Sequence changes in a minibinder against a Vagococcus EIIA protein

The target is the ascorbate-specific PTS system EIIA component from Vagococcus.

Target sequence: MLQSFLEKDLVRFESLSENTWQNAIKVSCQSLEDQGIVDSEYADELIGCVNEFGPYIVIIPGVAMPHSSQGSNHINGTAINLTIFDQEVVFDEEKKAKVFFTLAAQNPEEHMENISSLSELLMEDGLVDELQKLTNIDEYQALITNY

Starting binder sequence: SKRNNLSSEERRVEIERLLGKLEAAASEGDIEKFIEAQKEIKKIAEENDLSEEDKELVRKYMLEQFKEIAPHIPNPLDFQPAFKLQIEILKLAR

The predicted pose of the binder on its target:
Amino acid sequence: MLQSFLEKDLVRFESLSENTWQNAIKVSCQSLEDQGIVDSEYADELIGCVNEFGPYIVIIPGVAMPHSSQGSNHINGTAINLTIFDQEVVFDEEKKAKVFFTLAAQNPEEHMENISSLSELLMEDGLVDELQKLTNIDEYQALITNY
Amino acid sequence: SKRNNLSSEERRVEIERLLGKLEAAASEGDIEKFIEAQKEIKKIAEENDLSEEDKELVRKYMLEQFKEIAPHIPNPLDFQPAFKLQIEILKLAR
């Protein structure tokens, strides 16, 4: 999975000019937008979901998983990307993340395959801590040789 | 105080019962029963020293049954608790 992000150009290291969770979601969608997997309205849809339901996308400490609830008109392909910020993004007092896995899927079955694969990845002890320490693609490439 | 209240045979029987409950909930598309089964599986994994065989069985069912329930969960609020429990249980059973 981690090697695939590198091969598909779906892993990015980003800074936020204004550190808000809304901007973090927008930036976290960029590699998917650049490849035509989602359109430019997808990030606004995800922000709307967080406004409506709260920061449900912060799934474990340090990790957010931005995803649409279902049936988005803004998804044209199926993928997961990875965005690592240089600052911790704060959603609220308890919900904070530095590592973002943004999900896009054209159908429920592919969505669930993505989520199942991500759950397998995230159970690896130490991986989330290591990902949060990364600052560039060379460090990422060195890390994934162990996975 | 002792935390391991089940024999290995009793633990396997209870694990299999709970995994059957999880499978039935997934087959029925019943997210509430699915989460209930996940919570019970998490509890037994926290309170007992699972064998490697028990851990493998738990991991296998968690991965397979999560894929099965997923098409029945259209709302992100219903999904998030199940996903969080999935990761927690996989960590306990690694």

All structures and effects of sequence changes described here are computed predictions, not measurements.

The complex with the binder bearing L63P and I87S is predicted to be looser than with the starting design, which remains the parent, the best design so far. Binder L63 lies against target E120, and binder I87 against target S119 and L122. The mutant cannot be placed reliably. Proline may disrupt helix 3 and serine removes nonpolar surface from helix 4, but their effects cannot be separated.

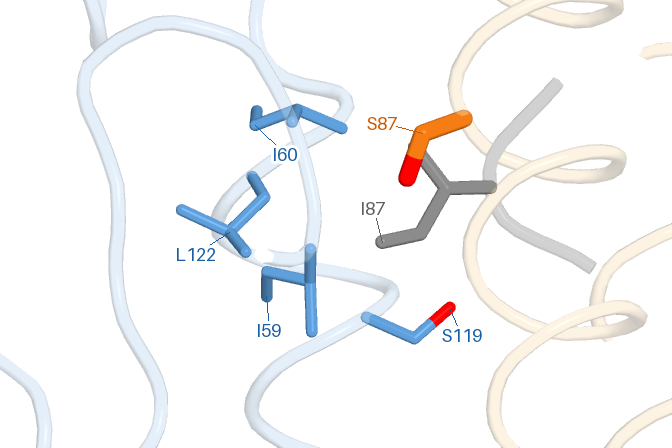
I87S near target I59, I60, S119 and L122, with the old side chain gray, the new one orange and target residues blue. Each close-up shows one of several predicted models, with close polar atoms joined by dashes; a bond that most other predictions lack is treated as absent in the text.

For Q86L with R94H, the predicted interface is better than the parent's, and both replacements are kept. Binder Q86 only grazes target S119, whereas leucine rests against it. Binder R94 gives up salt bridges to target E124 and D125 and a hydrogen bond to the M123 backbone, leaving a histidine with little contact. The added packing may outweigh those losses, since exposed salt bridges often contribute little.

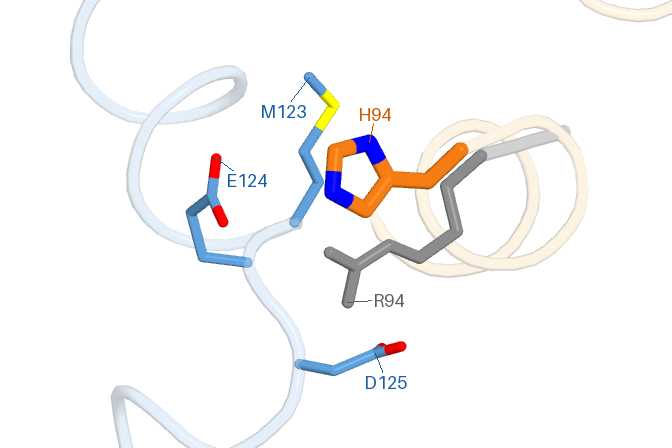
R94H beside target M123, E124 and D125.

L63I and K91R together are predicted to strengthen binding, and this mutant becomes the parent. Binder residue 63 meets target E120 either way. Binder R91 keeps lysine's contact with target M123 and adds a hydrogen bond to the L122 backbone, while binder H94 now hydrogen-bonds to target E124. Arginine's broad array of hydrogen-bond donors plausibly helps, though neither replacement is tested alone.

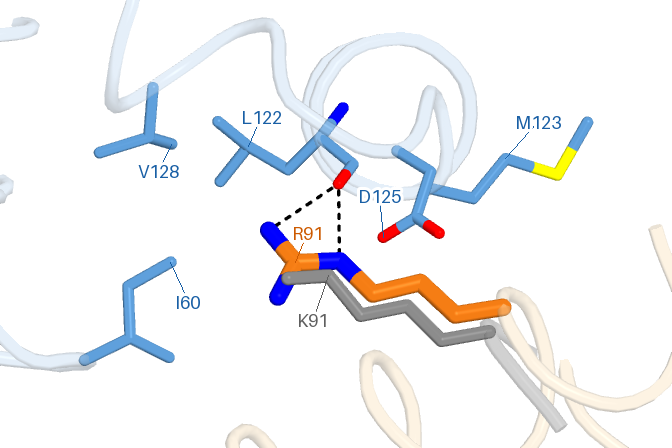
K91R among target I60, L122, M123, D125 and V128.

Compared with the parent, A70L with L90V gives much weaker predicted binding and is dropped. Binder L70 still meets target M112, but neighboring binder P71 loses that contact. The shorter binder V90 holds target M123 but no longer reaches S119, and binder H94 lets go of target E124. Too much bulk at 70, too little reach at 90, or both could be responsible.

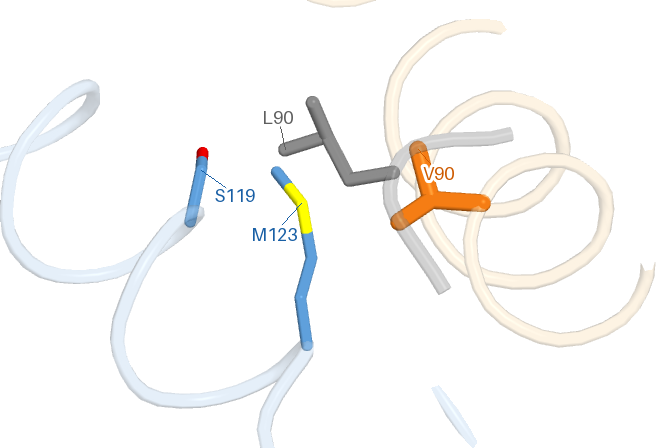
L90V beside target S119 and M123.

With K67F, F83Y and R91G, the modelled complex is far looser, so the parent stays. The mutant has no dependable placement, leaving only the old contacts as clues. The replacements remove the charge that pairs binder K67 with target E113 and the arginine that reaches the target L122 backbone. They also put a hydroxyl where binder F83 meets the nonpolar target residues I59, M65 and I115.

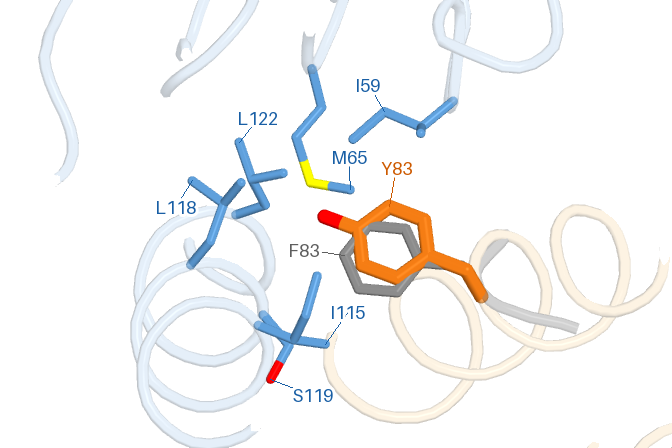
F83Y laid onto the parent's pose, with target I59, M65, I115, L118, S119 and L122.

The computed interface for K67H alone is far worse than the parent's, and lysine is retained. Histidine keeps the contact with target M112 and even hydrogen-bonds to its backbone, but the salt bridge to target E113 disappears. Histidine is shorter and mostly uncharged, which suggests that this position needs a long, positive side chain.

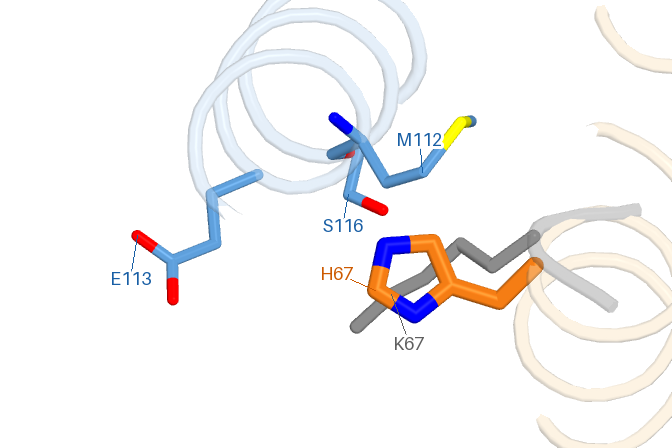
K67H near target M112, E113 and S116.

F83A with R91Q is predicted to weaken binding greatly and is set aside. Binder F83 spans target I59, M65, I115 and S119, whereas alanine reaches only I115. Binder Q91 lies against target I60 instead of L122 and M123, and the whole binder shifts. Losing a large ring and a backbone hydrogen bond together probably leaves too little to hold it in place.

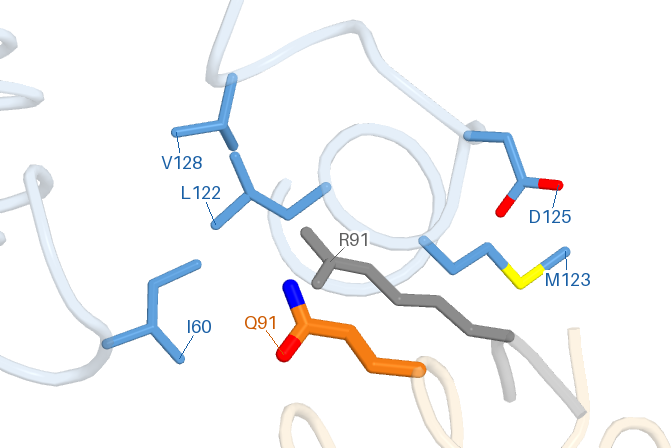
R91Q with target I60, L122, M123, D125 and V128.

Against the parent, the mutant with L90V and H94F is expected to bind far more weakly, and it is discarded. Its position on the target is uncertain. Phenylalanine cannot make the hydrogen bond from binder H94 to target E124, and valine at 90 fell short of target S119 earlier, so either replacement may contribute.

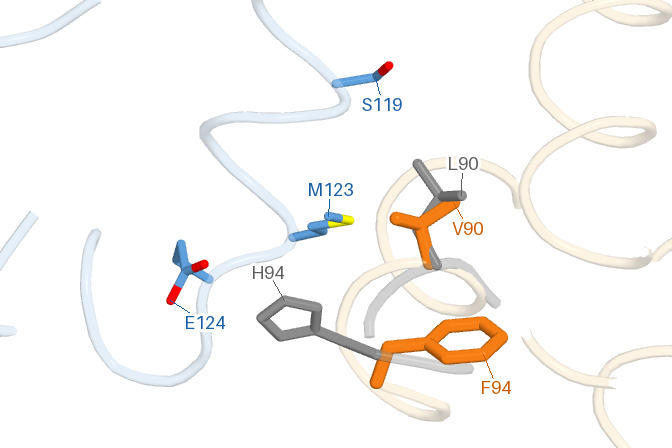
L90V and H94F laid onto the parent's pose, with target S119, M123 and E124.

The binder bearing F79L and L90A forms a much looser predicted complex, leaving the parent in place. Binder F79 rests on target M65, but leucine finds no lasting partner. Binder A90, like valine before it, keeps target M123 and loses S119. Both replacements shrink the nonpolar face of helix 4, which likely leaves it fitting less closely.

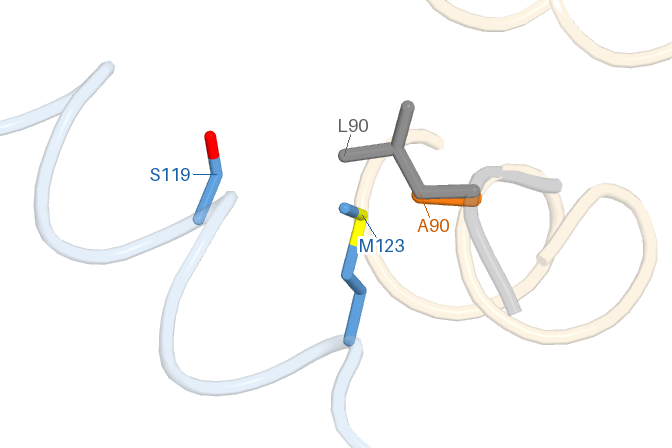
L90A beside target S119 and M123.

For H94R, the modelled interface is worse than the parent's, so histidine stays. The restored arginine touches target D125 without recovering its original salt bridges, and histidine's contacts with target M123 and E124 are lost. This single replacement shows that histidine is favored in the current parent, perhaps for its hydrogen bond. Nearby acidic residues do not guarantee that a positive charge helps.

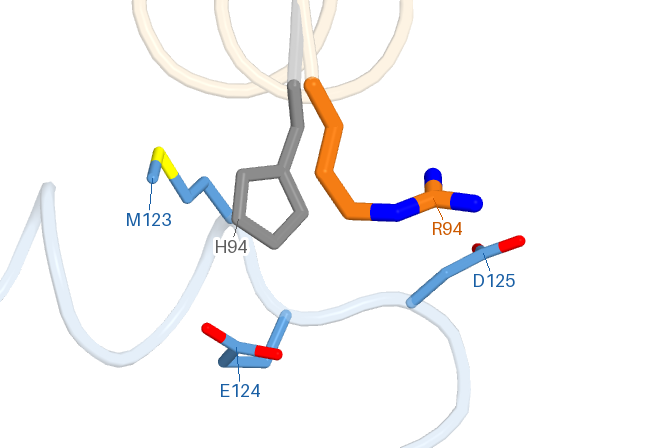
H94R near target M123, E124 and D125.

R59E and A70D together are predicted to weaken binding sharply, and neither is kept. No trustworthy arrangement of the complex emerges. In the parent, binder R59 only brushes target M123, and binder A70 sits against target M112. A carboxylate is costly to bury against methionine, and both replacements make the binder more negative opposite a surface already rich in acids. Either effect could explain the result.

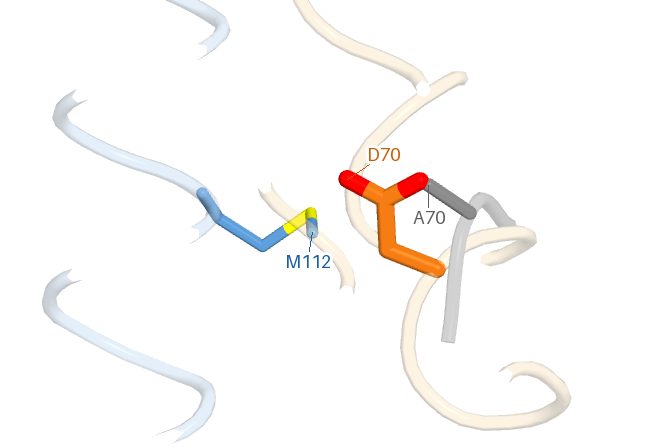
A70D laid onto the parent's pose, beside target M112.

Relative to the parent, P76D with L77F is much weaker in predicted binding and is not carried forward. Binder P76 lies against the rings of target F53 and Y56, whereas aspartate meets target S69. Binder F77 reaches target C49, F53, Y56 and S69, much more than leucine does. However, the binder shifts, its K67 and P71 leave target M112, and its K84 approaches the like-charged target K95. A local gain in contact can come with a poorer overall fit.

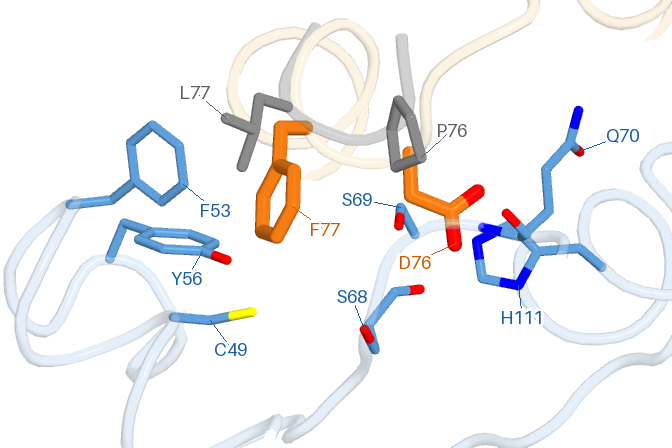
P76D and L77F with the old binder laid onto the new pose, near target residues including C49, F53, Y56 and S69.

With I44H, A70G and I87V, the complex is predicted to be tighter, and all three enter the parent. Binder residue 44, in helix 2, makes no consistent target contact before or after. Binder G70 only skims target M112, and binder V87 keeps target L122 while losing S119. Meanwhile, binder F66 gains target M112 and binder F83 gains target L122. Smaller neighbors may let these rings settle closer, though no single replacement can take the credit.

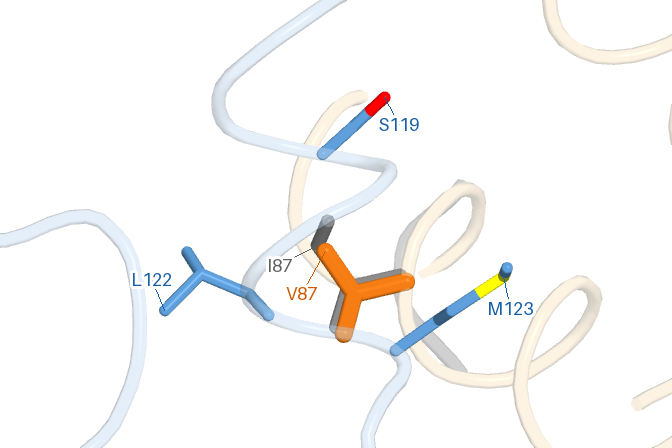
I87V beside target S119, L122 and M123.

The predicted interface for Q80L is worse than the parent's, and glutamine remains. Binder Q80 hydrogen-bonds to the target V58 backbone and to target K95. Leucine can do neither and lies against target Y56 and H67 instead. That packing apparently does not make up for the lost polar bonds.

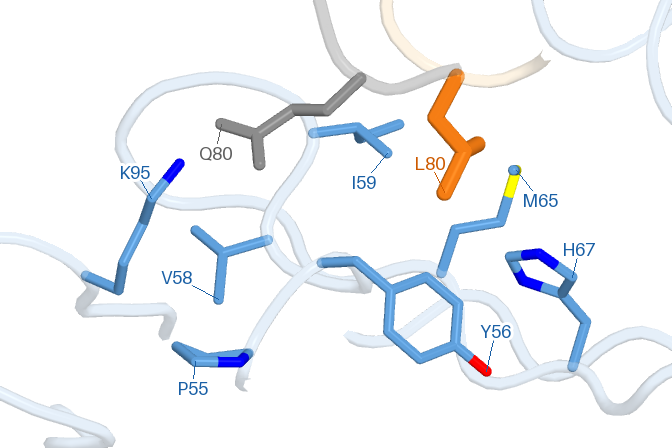
Q80L among target residues including Y56, V58, I59, H67 and K95.

F66V with K67I is computed to weaken binding greatly, so the parent is unchanged. Binder F66 covers target M112 and I115, while valine holds neither. Binder I67 touches target M112 but gives up the E113 salt bridge and the S116 contact. This fits the need for charge inferred from K67H, although the missing ring may also matter.

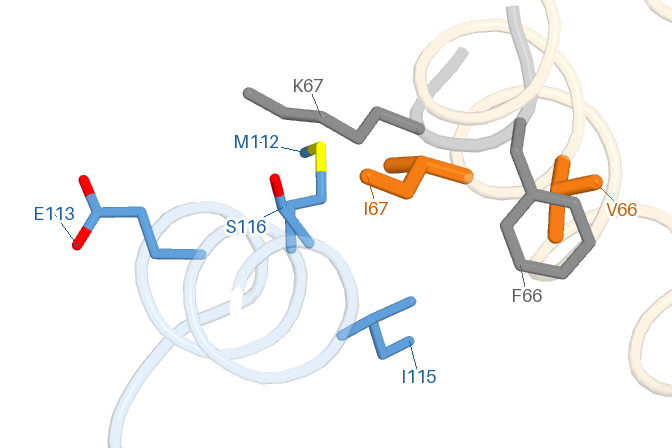
K67I and F66V near target M112, E113, I115 and S116.

Next to the parent, the mutant with I63L, G70A and Q80E shows weaker predicted binding and is dropped. The first two replacements restore starting residues, which meet target E120 and M112 respectively. Binder E80 forms a salt bridge with target K95 but loses the bond to the V58 backbone. Like leucine, charged glutamate lacks glutamine's side-chain hydrogen-bond donor, a possible cause that cannot be separated from the two reversions.

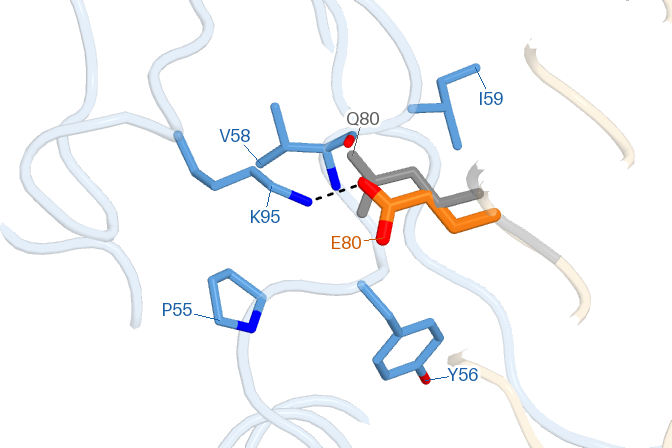
Q80E with target P55, Y56, V58, I59 and K95.

The binder bearing P74K forms a tighter predicted complex and becomes the parent. Neither residue at this loop position makes lasting contact with the target, so direct contacts do not explain the gain. Nearby, binder F79 gains target H67, and binder Q80 trades its hydrogen bonds to target V58 and K95 for one to the I59 backbone. Removing a rigid proline may let helix 4 adjust.

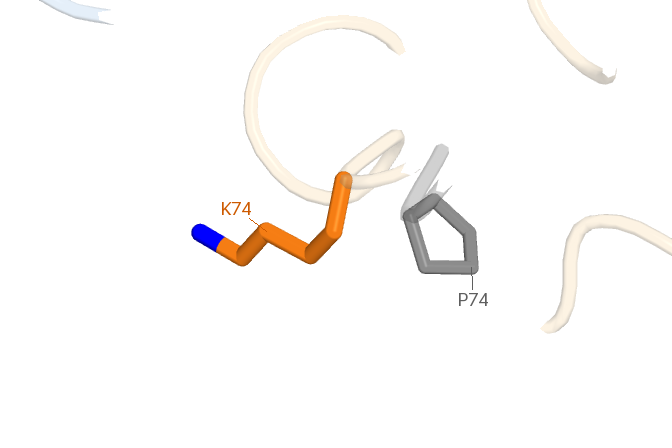
P74K, with no target residue close enough to be drawn.

This mutant is the best design overall, with a confidently modelled interface and far better predicted binding than the start. It carries I44H, L63I, A70G, P74K, Q86L, I87V, K91R and R94H.

Final binder sequence: SKRNNLSSEERRVEIERLLGKLEAAASEGDIEKFIEAQKEIKKHAEENDLSEEDKELVRKYMIEQFKEIGPHIKNPLDFQPAFKLLVEILRLAH

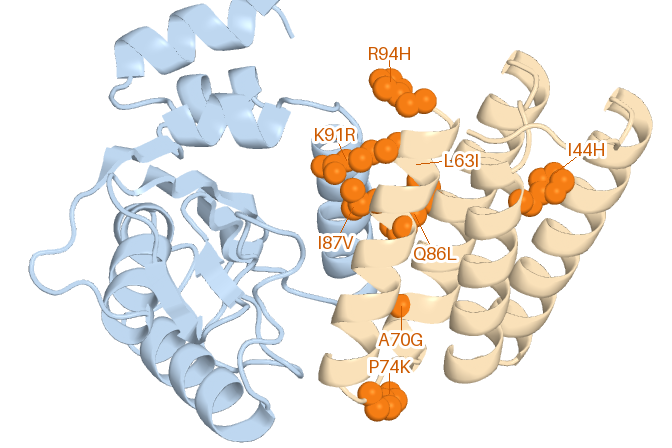
The final complex, with the target pale blue, the binder pale orange and side chains that differ from the start as orange spheres.

The predictions favor a broad nonpolar face on binder helices 3 and 4. Its center is the rings of F66, F79 and F83, which cover target I59, M65, M112, I115 and L122. Binder L86 and L90 extend it over target S119 and M123, and binder P76 meets target F53 and Y56. Compact residues at binder 70 and 87 appear to suit the spaces beside the rings. Most of these preferences rest on combined replacements.

Around that face, single replacements support lysine at binder 67 for target E113, glutamine at 80 for the target backbone, histidine at 94 for target E124, and lysine over proline in the loop at 74. Binder R91, bonded to the target L122 backbone, has less direct support. The predictions argue against shrinking the rings or L90, placing bulk at 70, adding acidic residues to the binding face, and trading well-placed polar bonds for extra packing.